Scientist: An arginine stands out on a helix of the target, the head-to-tail stopper from Caudoviricetes, beside a loop rich in hydrophobic residues. How does our nanobody meet that site?

The target sequence is MSKATTIHNATAQALVVDSVGHIVGGGETADITIDAVTYRLIENGSIIVIEQPKPERESDSKTKRASRRSDADEKNGD

The starting nanobody is QVQLVETGGGLVQPGGSLRLSCTASGFTDLNQHITWYRQAPGKQRELVAVIVSINGGSNYTDSVRGRFTISRDNTKNMVYLQMNSLKPEDTAVYYCNVIFNDSWGQGTQVTVSS

Predicted starting complex, target first:
């Protein structure tokens, strides 16, 4: 599964959110590795996934093509 | 269905200590997460502490961290909550349960009052 997923405790009370015993306070968020305990909380509405897992390193999305130098105009006013 | 029985509550002065016990009744396998909860009058039941079955690790809510200690005796399938430095706001009925079980015992009353 994902390495870490941001979740939100949608209840007013602290919950044990996973099989290793992490506790997330009511209304708070945390990054956890989702497991079977977490899934049951998601299914009953207590926990909401806020952010999908991200790659652990920078992906290539922002390296569209590197280094095009700036646009030609390098600041005409030069 | 798991049935757990809580004992050890009582009346104690602020600053005092109590040890609660959680014992199995019926077909209980205490190899799951065992949690202590408490419910004060007019409030929702709230989590206090958890002990993780497989490695014995423990965790606590911030309101009790440093004052309460959860532990287990594997030879007797018992789980304990040692409560030190008790405060009036710790007054509640205390319950133990396994995670996701909807059947609750009668609990044990803890009253902290001067």
């Amino acid at each position: 599964m994902s390495k870490a997923t941001t979740i939100h405790n949608a209840t007013a009370q602290a919950l044990v959110v996973d099989s290793v015993g992490h506790i997330v306070g009511g209304g708070e968020t945390a990054d956890i590795t989702i497991d079977a305990v977490t899934y049951r909380l998601i299914e009953n509405g207590s926990i909401i996934v806020i952010e999908q897992p991200k790659p652990e390193r920078e992906s290539d999305s922002k390296t569209k093509r590197a280094s095009r130098r700036s646009d030609a105009d390098e600041k005409n006013g030069d | 269905q798991v049935q757990l029985v809580e004992t050890g509550g009582g009346l104690v002065q602020p600053g005092g200590s109590l040890r609660l016990s959680c014992t199995a009744s019926g077909f209980t396998d205490l190899n799951q997460h065992i949690t202590w909860y408490r419910q004060a009058p007019g409030k929702q039941r709230e989590l206090v502490a958890v002990i993780v079955s497989i490695n014995g690790g423990s965790n606590y809510t911030d309101s009790v961290r440093g004052r309460f200690t959860i532990s287990r005796d594997n030879t007797k399938n018992m789980v304990y909550l040692q409560m030190n430095s008790l405060k009036p706001e710790d007054t509640a009925v205390y319950y133990c349960n396994v995670i996701f079980n909807d059947s609750w015992g009668q609990g044990t009353q803890v009253t902290v009052s001067s």

Colleague: Every structure and binding verdict here is a prediction of the interface and its quality, untested by experiment. Numbering is sequential along each chain, with no antibody scheme.

The binder's Phe100, in CDR3, rests against that arginine, target Arg40, and its neighbors Val37 and Leu41. Along the target loop, binder Leu47, Val50, Val52 and Ile99 make nonpolar contacts. Binder His33 hydrogen-bonds to the backbone of target Asp18 and Ser19, and binder Asn59 to that of Gly21. Framework Gln44 and Arg45 bond to target Gln13.

Scientist: The first trial makes the binder swaps Ile99Leu and Asn101Ser, in CDR3. What happens?

Colleague: Predicted binding is stronger, and this becomes the working design. Ile99 touches only target Val16, while leucine also reaches Val37, perhaps because it branches farther from the backbone. Position 101 has no steady contact either way, and binder His33 loses its bond to target Asp18. The added packing plausibly helps, though neither swap is isolated.

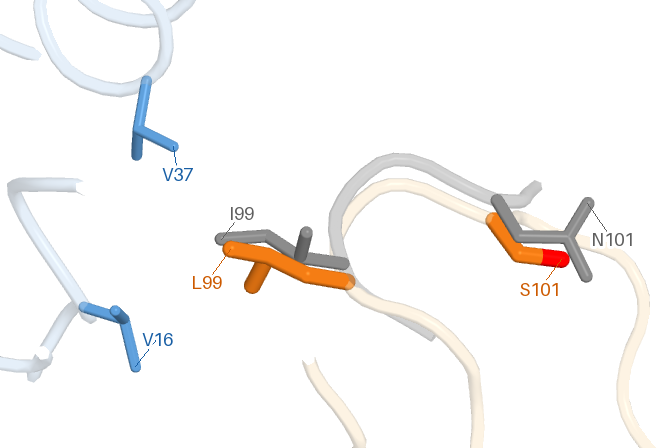
Ile99Leu and Asn101Ser with target Val16 and Val37, showing old side chains in gray, new ones in orange and target residues in blue. Dashes in these pictures mark polar contacts in a single prediction; only those that persist from model to model count as bonds in the text.

Scientist: What about Gln32Asn, His33Phe, Asn55Thr and Phe100Tyr?

Colleague: The calculation disfavors them, so they are dropped. In CDR1, Phe33 lies against target Ser19 as histidine does. Tyr100 keeps target Leu41 but trades Val37 and Arg40 for Leu15 and a hydrogen bond to the Val16 backbone. Positions 32 and 55 lack steady contacts, and no single swap can be blamed.

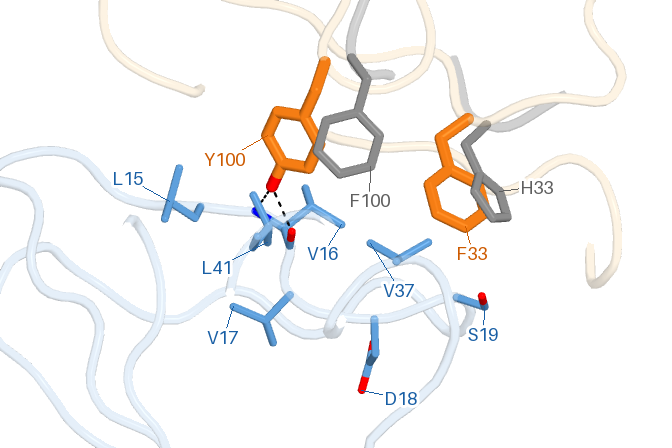
Phe100Tyr and His33Phe beside target Leu15 through Ser19, Val37 and Leu41.

Scientist: And Asp29Ile with Phe100Leu?

Colleague: That design is more likely to bind, by the model, and both swaps carry forward. Leucine, smaller but still hydrophobic, meets the same three target helix residues as phenylalanine. Position 29 in CDR1 has no lasting contact before or after, so the contacts don't explain the gain.

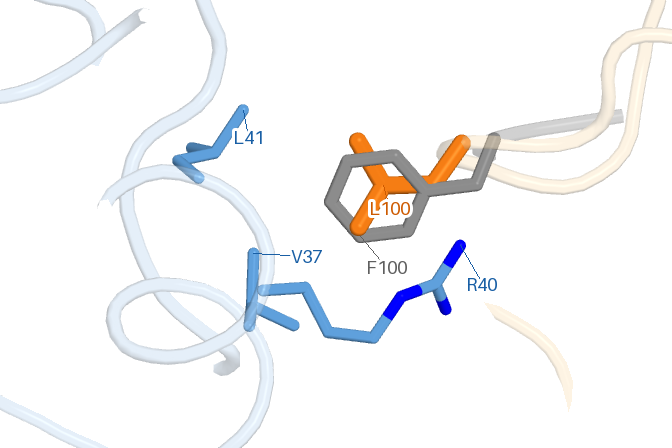
Phe100Leu against target Val37, Arg40 and Leu41.

Scientist: How do Leu30Ile, Asn31Phe, Ser53Pro and Leu100Phe fare?

Colleague: They are favored by the calculation, and all four join the working design. The restored Phe100 covers target Val37, Arg40 and Leu41, like leucine. The other three make no steady contact, but binder His33 gains a hydrogen bond to the target's Ser19 backbone. They may reshape CDR1 and CDR2 around it, though the credit belongs to the set.

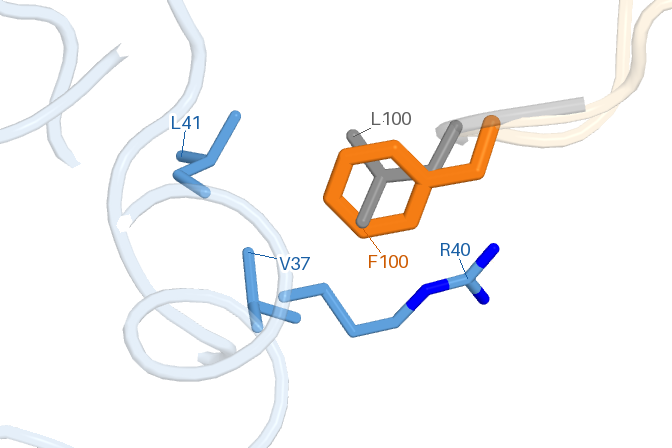
Leu100Phe against target Val37, Arg40 and Leu41.

Scientist: What does His33Phe with Phe100Leu do?

Colleague: Predicted binding is much weaker, so the working design stands. Phe33 keeps target Ser19 and adds Val37, but without histidine's ring nitrogens it loses the hydrogen bond. Leu100 holds only target Arg40. Since leucine covers all three helix residues alongside His33, its fit seems to depend on its surroundings.

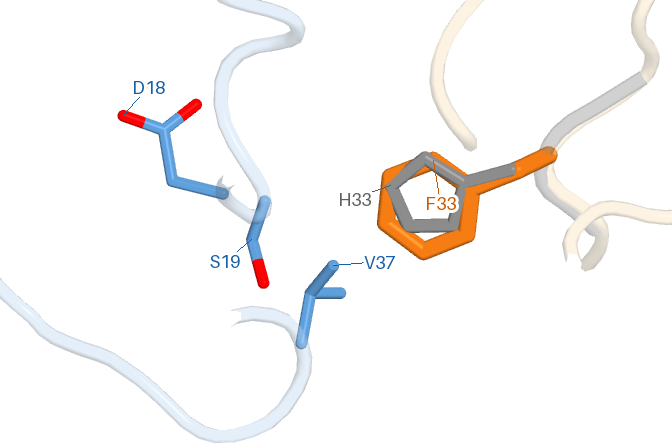
His33Phe near target Asp18, Ser19 and Val37, with the old binder laid onto the new pose.

Scientist: Suppose the swaps are His33Ala and Leu99Ile?

Colleague: By the model, that variant is far less likely to bind, and it is set aside. The short alanine loses both the bond and the packing at target Ser19. Ile99 retains target Val16 but lets go of Val37. Either loss could matter.

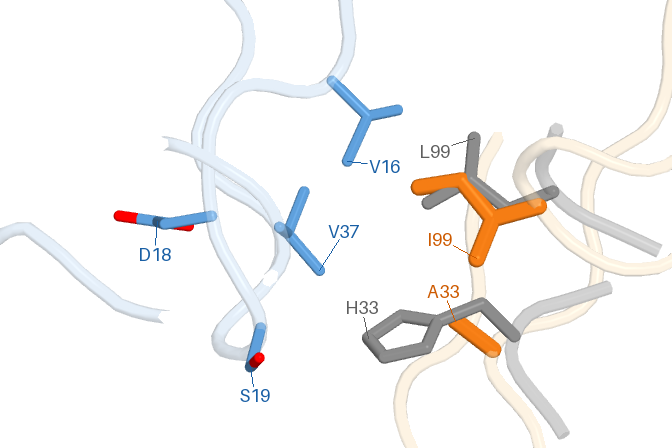
Leu99Ile and His33Ala with target Val16, Asp18, Ser19 and Val37.

Scientist: And Val52Ala, in CDR2, with Leu99Ile?

Colleague: The calculation strongly disfavors the pair, so neither stays. Val52 sits against target Val20, whereas alanine only grazes it and Ser19. Ile99 again misses target Val37. Binder Val50 picks up target Ile23, apparently too little to offset thinner hydrophobic packing in two places.

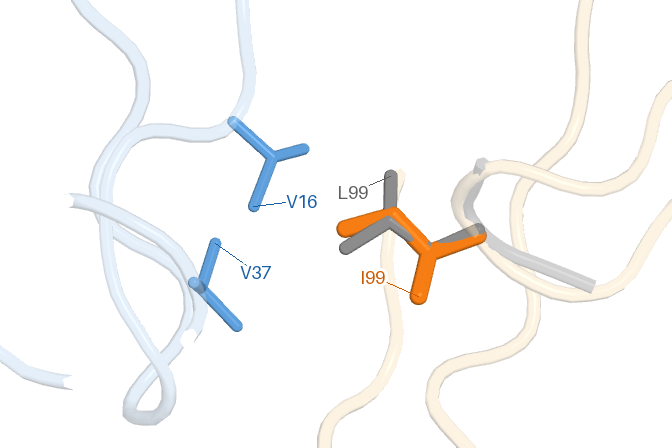
Leu99Ile beside target Val16 and Val37.

Scientist: What comes of His33Gln and Phe100Tyr?

Colleague: Much weaker predicted binding, and both are discarded. Glutamine still touches target Ser19, but bonds to the backbone of Asp18 instead. The pose shifts, and Tyr100 merely brushes target Arg40, giving up phenylalanine's helix packing. A polar residue at 33 seems no guarantee of the same arrangement.

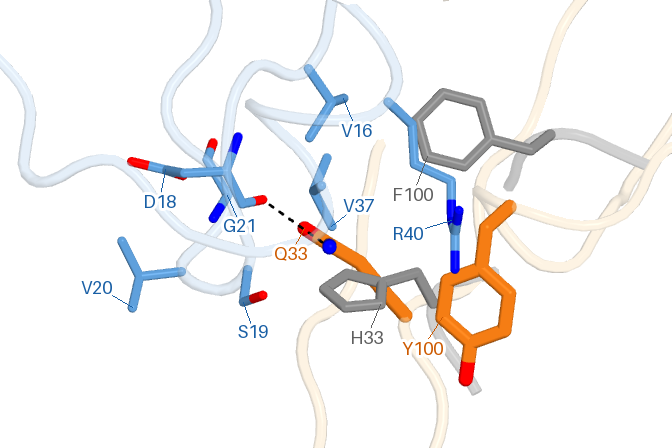
His33Gln and Phe100Tyr with target Val16, Asp18 through Gly21, Val37 and Arg40.

Scientist: How about Ile30Ser, His33Phe, Gly57Lys and Phe100Leu?

Colleague: That combination is far less likely to bind, by the model, and isn't kept. Phe33 again touches target Ser19 and Val37 without the hydrogen bond, while Leu100 holds target Arg40 and Leu41 but loses Val37. Positions 30 and 57 have no steady partners, which points tentatively to the other two swaps.

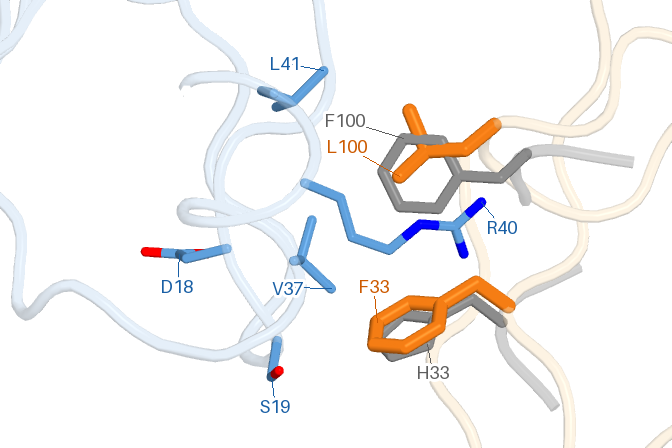
Phe100Leu and His33Phe with target Asp18, Ser19, Val37, Arg40 and Leu41.

Scientist: The next trial has His33Ala, Asn55Asp, Ser58Thr and Phe100Tyr. Where does it land?

Colleague: It is disfavored by the calculation, leaving the working design in place. Ala33 loses target Ser19. Tyr100 keeps target Val37 and Leu41, drops Arg40 and bonds to the Val16 backbone, which may partly compensate. Neither CDR2 position engages the target steadily.

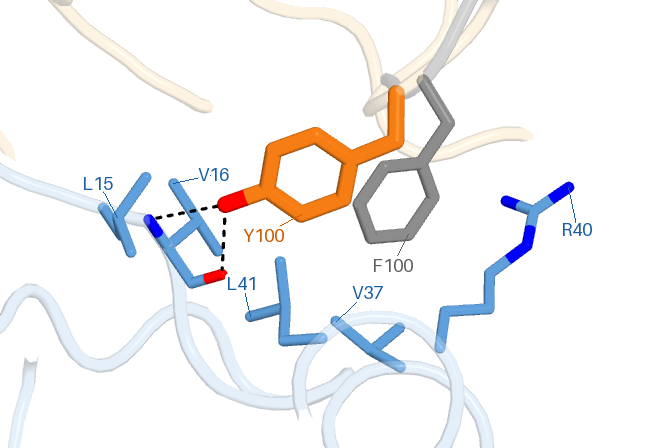
Phe100Tyr among target Leu15, Val16, Val37, Arg40 and Leu41.

Scientist: And Gln32Arg with Phe100Tyr?

Colleague: Predicted binding is about the same, so nothing is adopted. Position 32 has no steady contact either way. Tyr100 keeps target Leu41 and exchanges Val37 and Arg40 for Leu15 and the Val16 backbone bond, which its hydroxyl presumably supplies. With His33 present, that looks like an even trade.

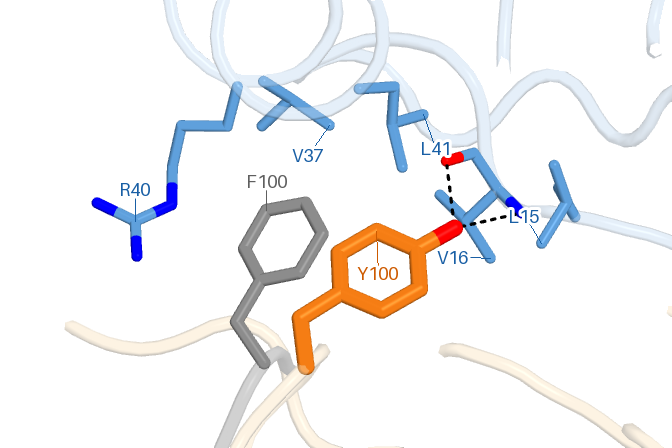
Phe100Tyr with target Leu15, Val16, Val37, Arg40 and Leu41.

Scientist: What of Ile30Ser, Ile34Met, Asn55Leu and Gly57Lys?

Colleague: The model finds that design about as likely to bind, and the working design remains. Unlike glycine, the long Lys57 reaches target Val20 and His22, but only faintly. The other three positions still lack steady contacts, and binder Val50 adds target Ile23 without evident benefit.

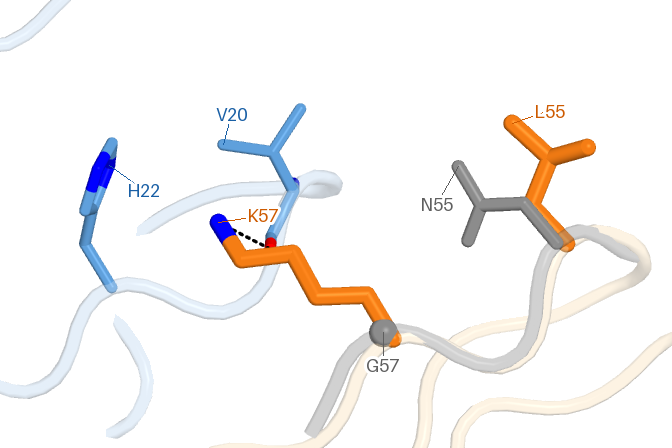
Gly57Lys and Asn55Leu with target Val20 and His22.

Scientist: How does His33Tyr with Phe100Tyr turn out?

Colleague: Predicted binding is weaker, and the pair is dropped. Tyr33 lies against target Ser19 and Val37 but lacks histidine's hydrogen bond. Tyr100 makes the same contacts as in the neutral trial with Gln32Arg, so position 33 is the likelier cause.

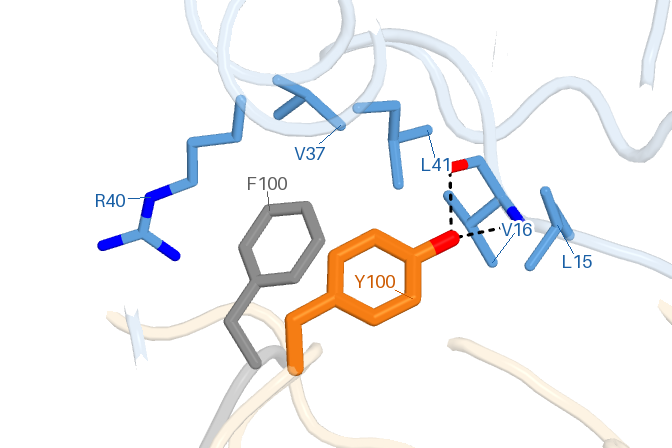
Phe100Tyr beside target Leu15, Val16, Val37, Arg40 and Leu41.

Scientist: And Ile29Leu, Phe31Asn, His33Phe and Phe100Leu?

Colleague: They are heavily disfavored by the calculation, and none carries forward. Phe33 gains target Val37 but forfeits the Ser19 bond, Leu100 loses target Val37, and binder Val52 comes off target Val20. Positions 29 and 31 make no steady contact, though an indirect effect is possible.

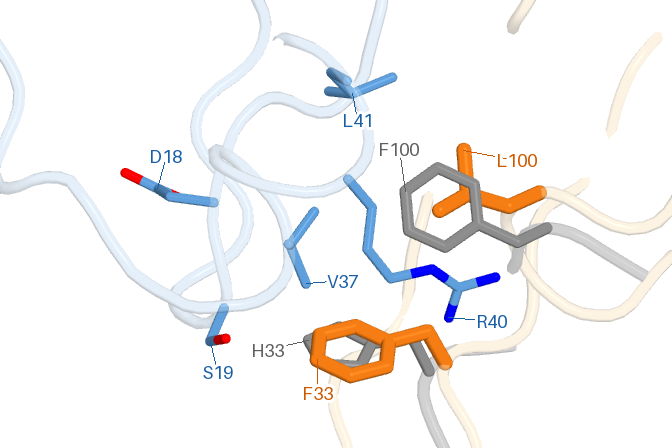
Phe100Leu and His33Phe near target Asp18, Ser19, Val37, Arg40 and Leu41.

Scientist: What follows from Ile34Met and Phe100Tyr?

Colleague: The calculation has no real preference, so the working design holds. The pose shifts, and Tyr100 trades packing against target Val37 and Arg40 for Leu15, keeping Leu41. It bonds to the target's Val16 backbone and, through its own backbone, to Arg40. Binder Leu99 loses target Val37, perhaps cancelling those gains. Position 34 still has no steady partner.

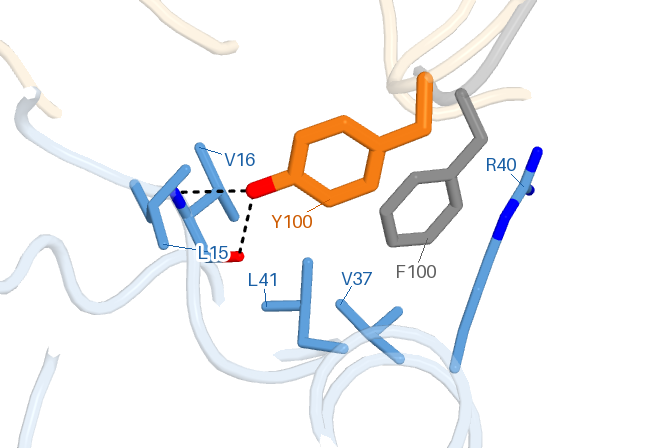
Phe100Tyr with target Leu15, Val16, Val37, Arg40 and Leu41, the old binder laid onto the new pose.

Scientist: And Val50Ile with Leu99Asp?

Colleague: Predicted binding is far weaker, and neither is kept. Ile50 in CDR2 meets target Val16 just as valine does. Asp99 loses target Val16 and Val37, while binder Phe100 gains Val16 and leaves Leu41. A charged side chain facing two valines is the probable problem, though it isn't tested alone.

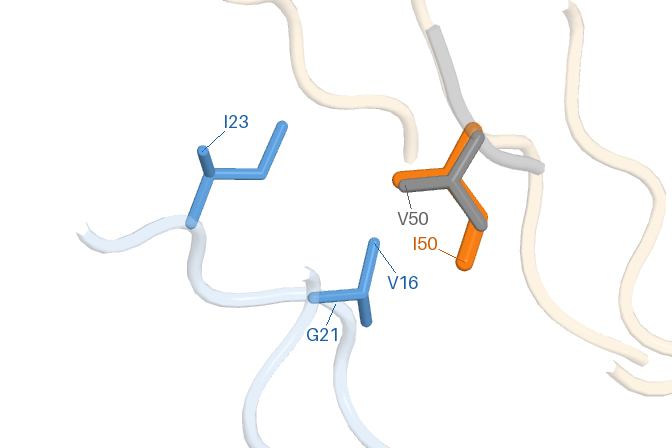
Val50Ile near target Val16, Gly21 and Ile23.

Scientist: Which design is best overall?

Colleague: The working design from the fourth trial, which the model finds far more likely to bind than the start, with a confidently predicted interface. It carries Asp29Ile, Leu30Ile, Asn31Phe, Ser53Pro, Ile99Leu and Asn101Ser.

Its sequence is QVQLVETGGGLVQPGGSLRLSCTASGFTIIFQHITWYRQAPGKQRELVAVIVPINGGSNYTDSVRGRFTISRDNTKNMVYLQMNSLKPEDTAVYYCNVLFSDSWGQGTQVTVSS

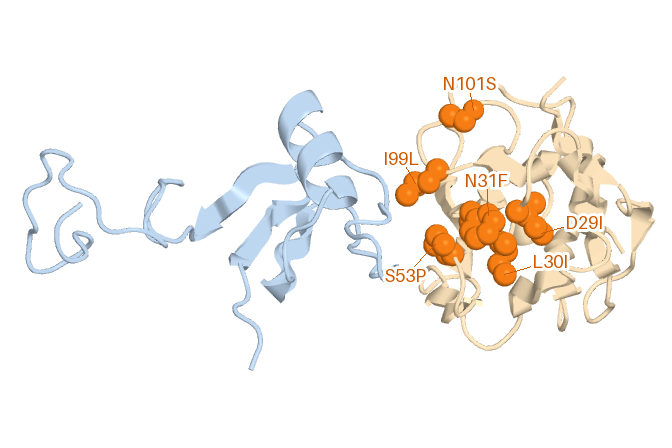
The whole final complex, with the target pale blue, the binder pale orange and side chains that differ from the start as orange spheres.

Scientist: So what does this target want from a binder?

Colleague: The predictions favor hydrophobic packing across its loop and helix, with hydrogen bonds to the loop's backbone. Leucine at binder position 99 bridges target Val16 and Val37. Phenylalanine at 100 covers target Val37, Arg40 and Leu41, while leucine and tyrosine appear tolerable there when His33 is present. That histidine both touches target Ser19 and bonds to its backbone.

Small hydrophobic side chains at binder 50 and 52 cover target Val16 and Val20. Binder Leu47 lies across target Ala14, Leu15, Val16 and Ile23, and binder Asn59 bonds to the Gly21 backbone, though no trial varies those two.

The calculation disfavors every design that replaces His33, whether with an aromatic residue, glutamine or alanine. It also disfavors those that change Leu99 to isoleucine or aspartate, or shrink Val52 to alanine. Each of these swaps comes with others, so the repeated patterns at 33 and 99 are the firmest guide to what to avoid.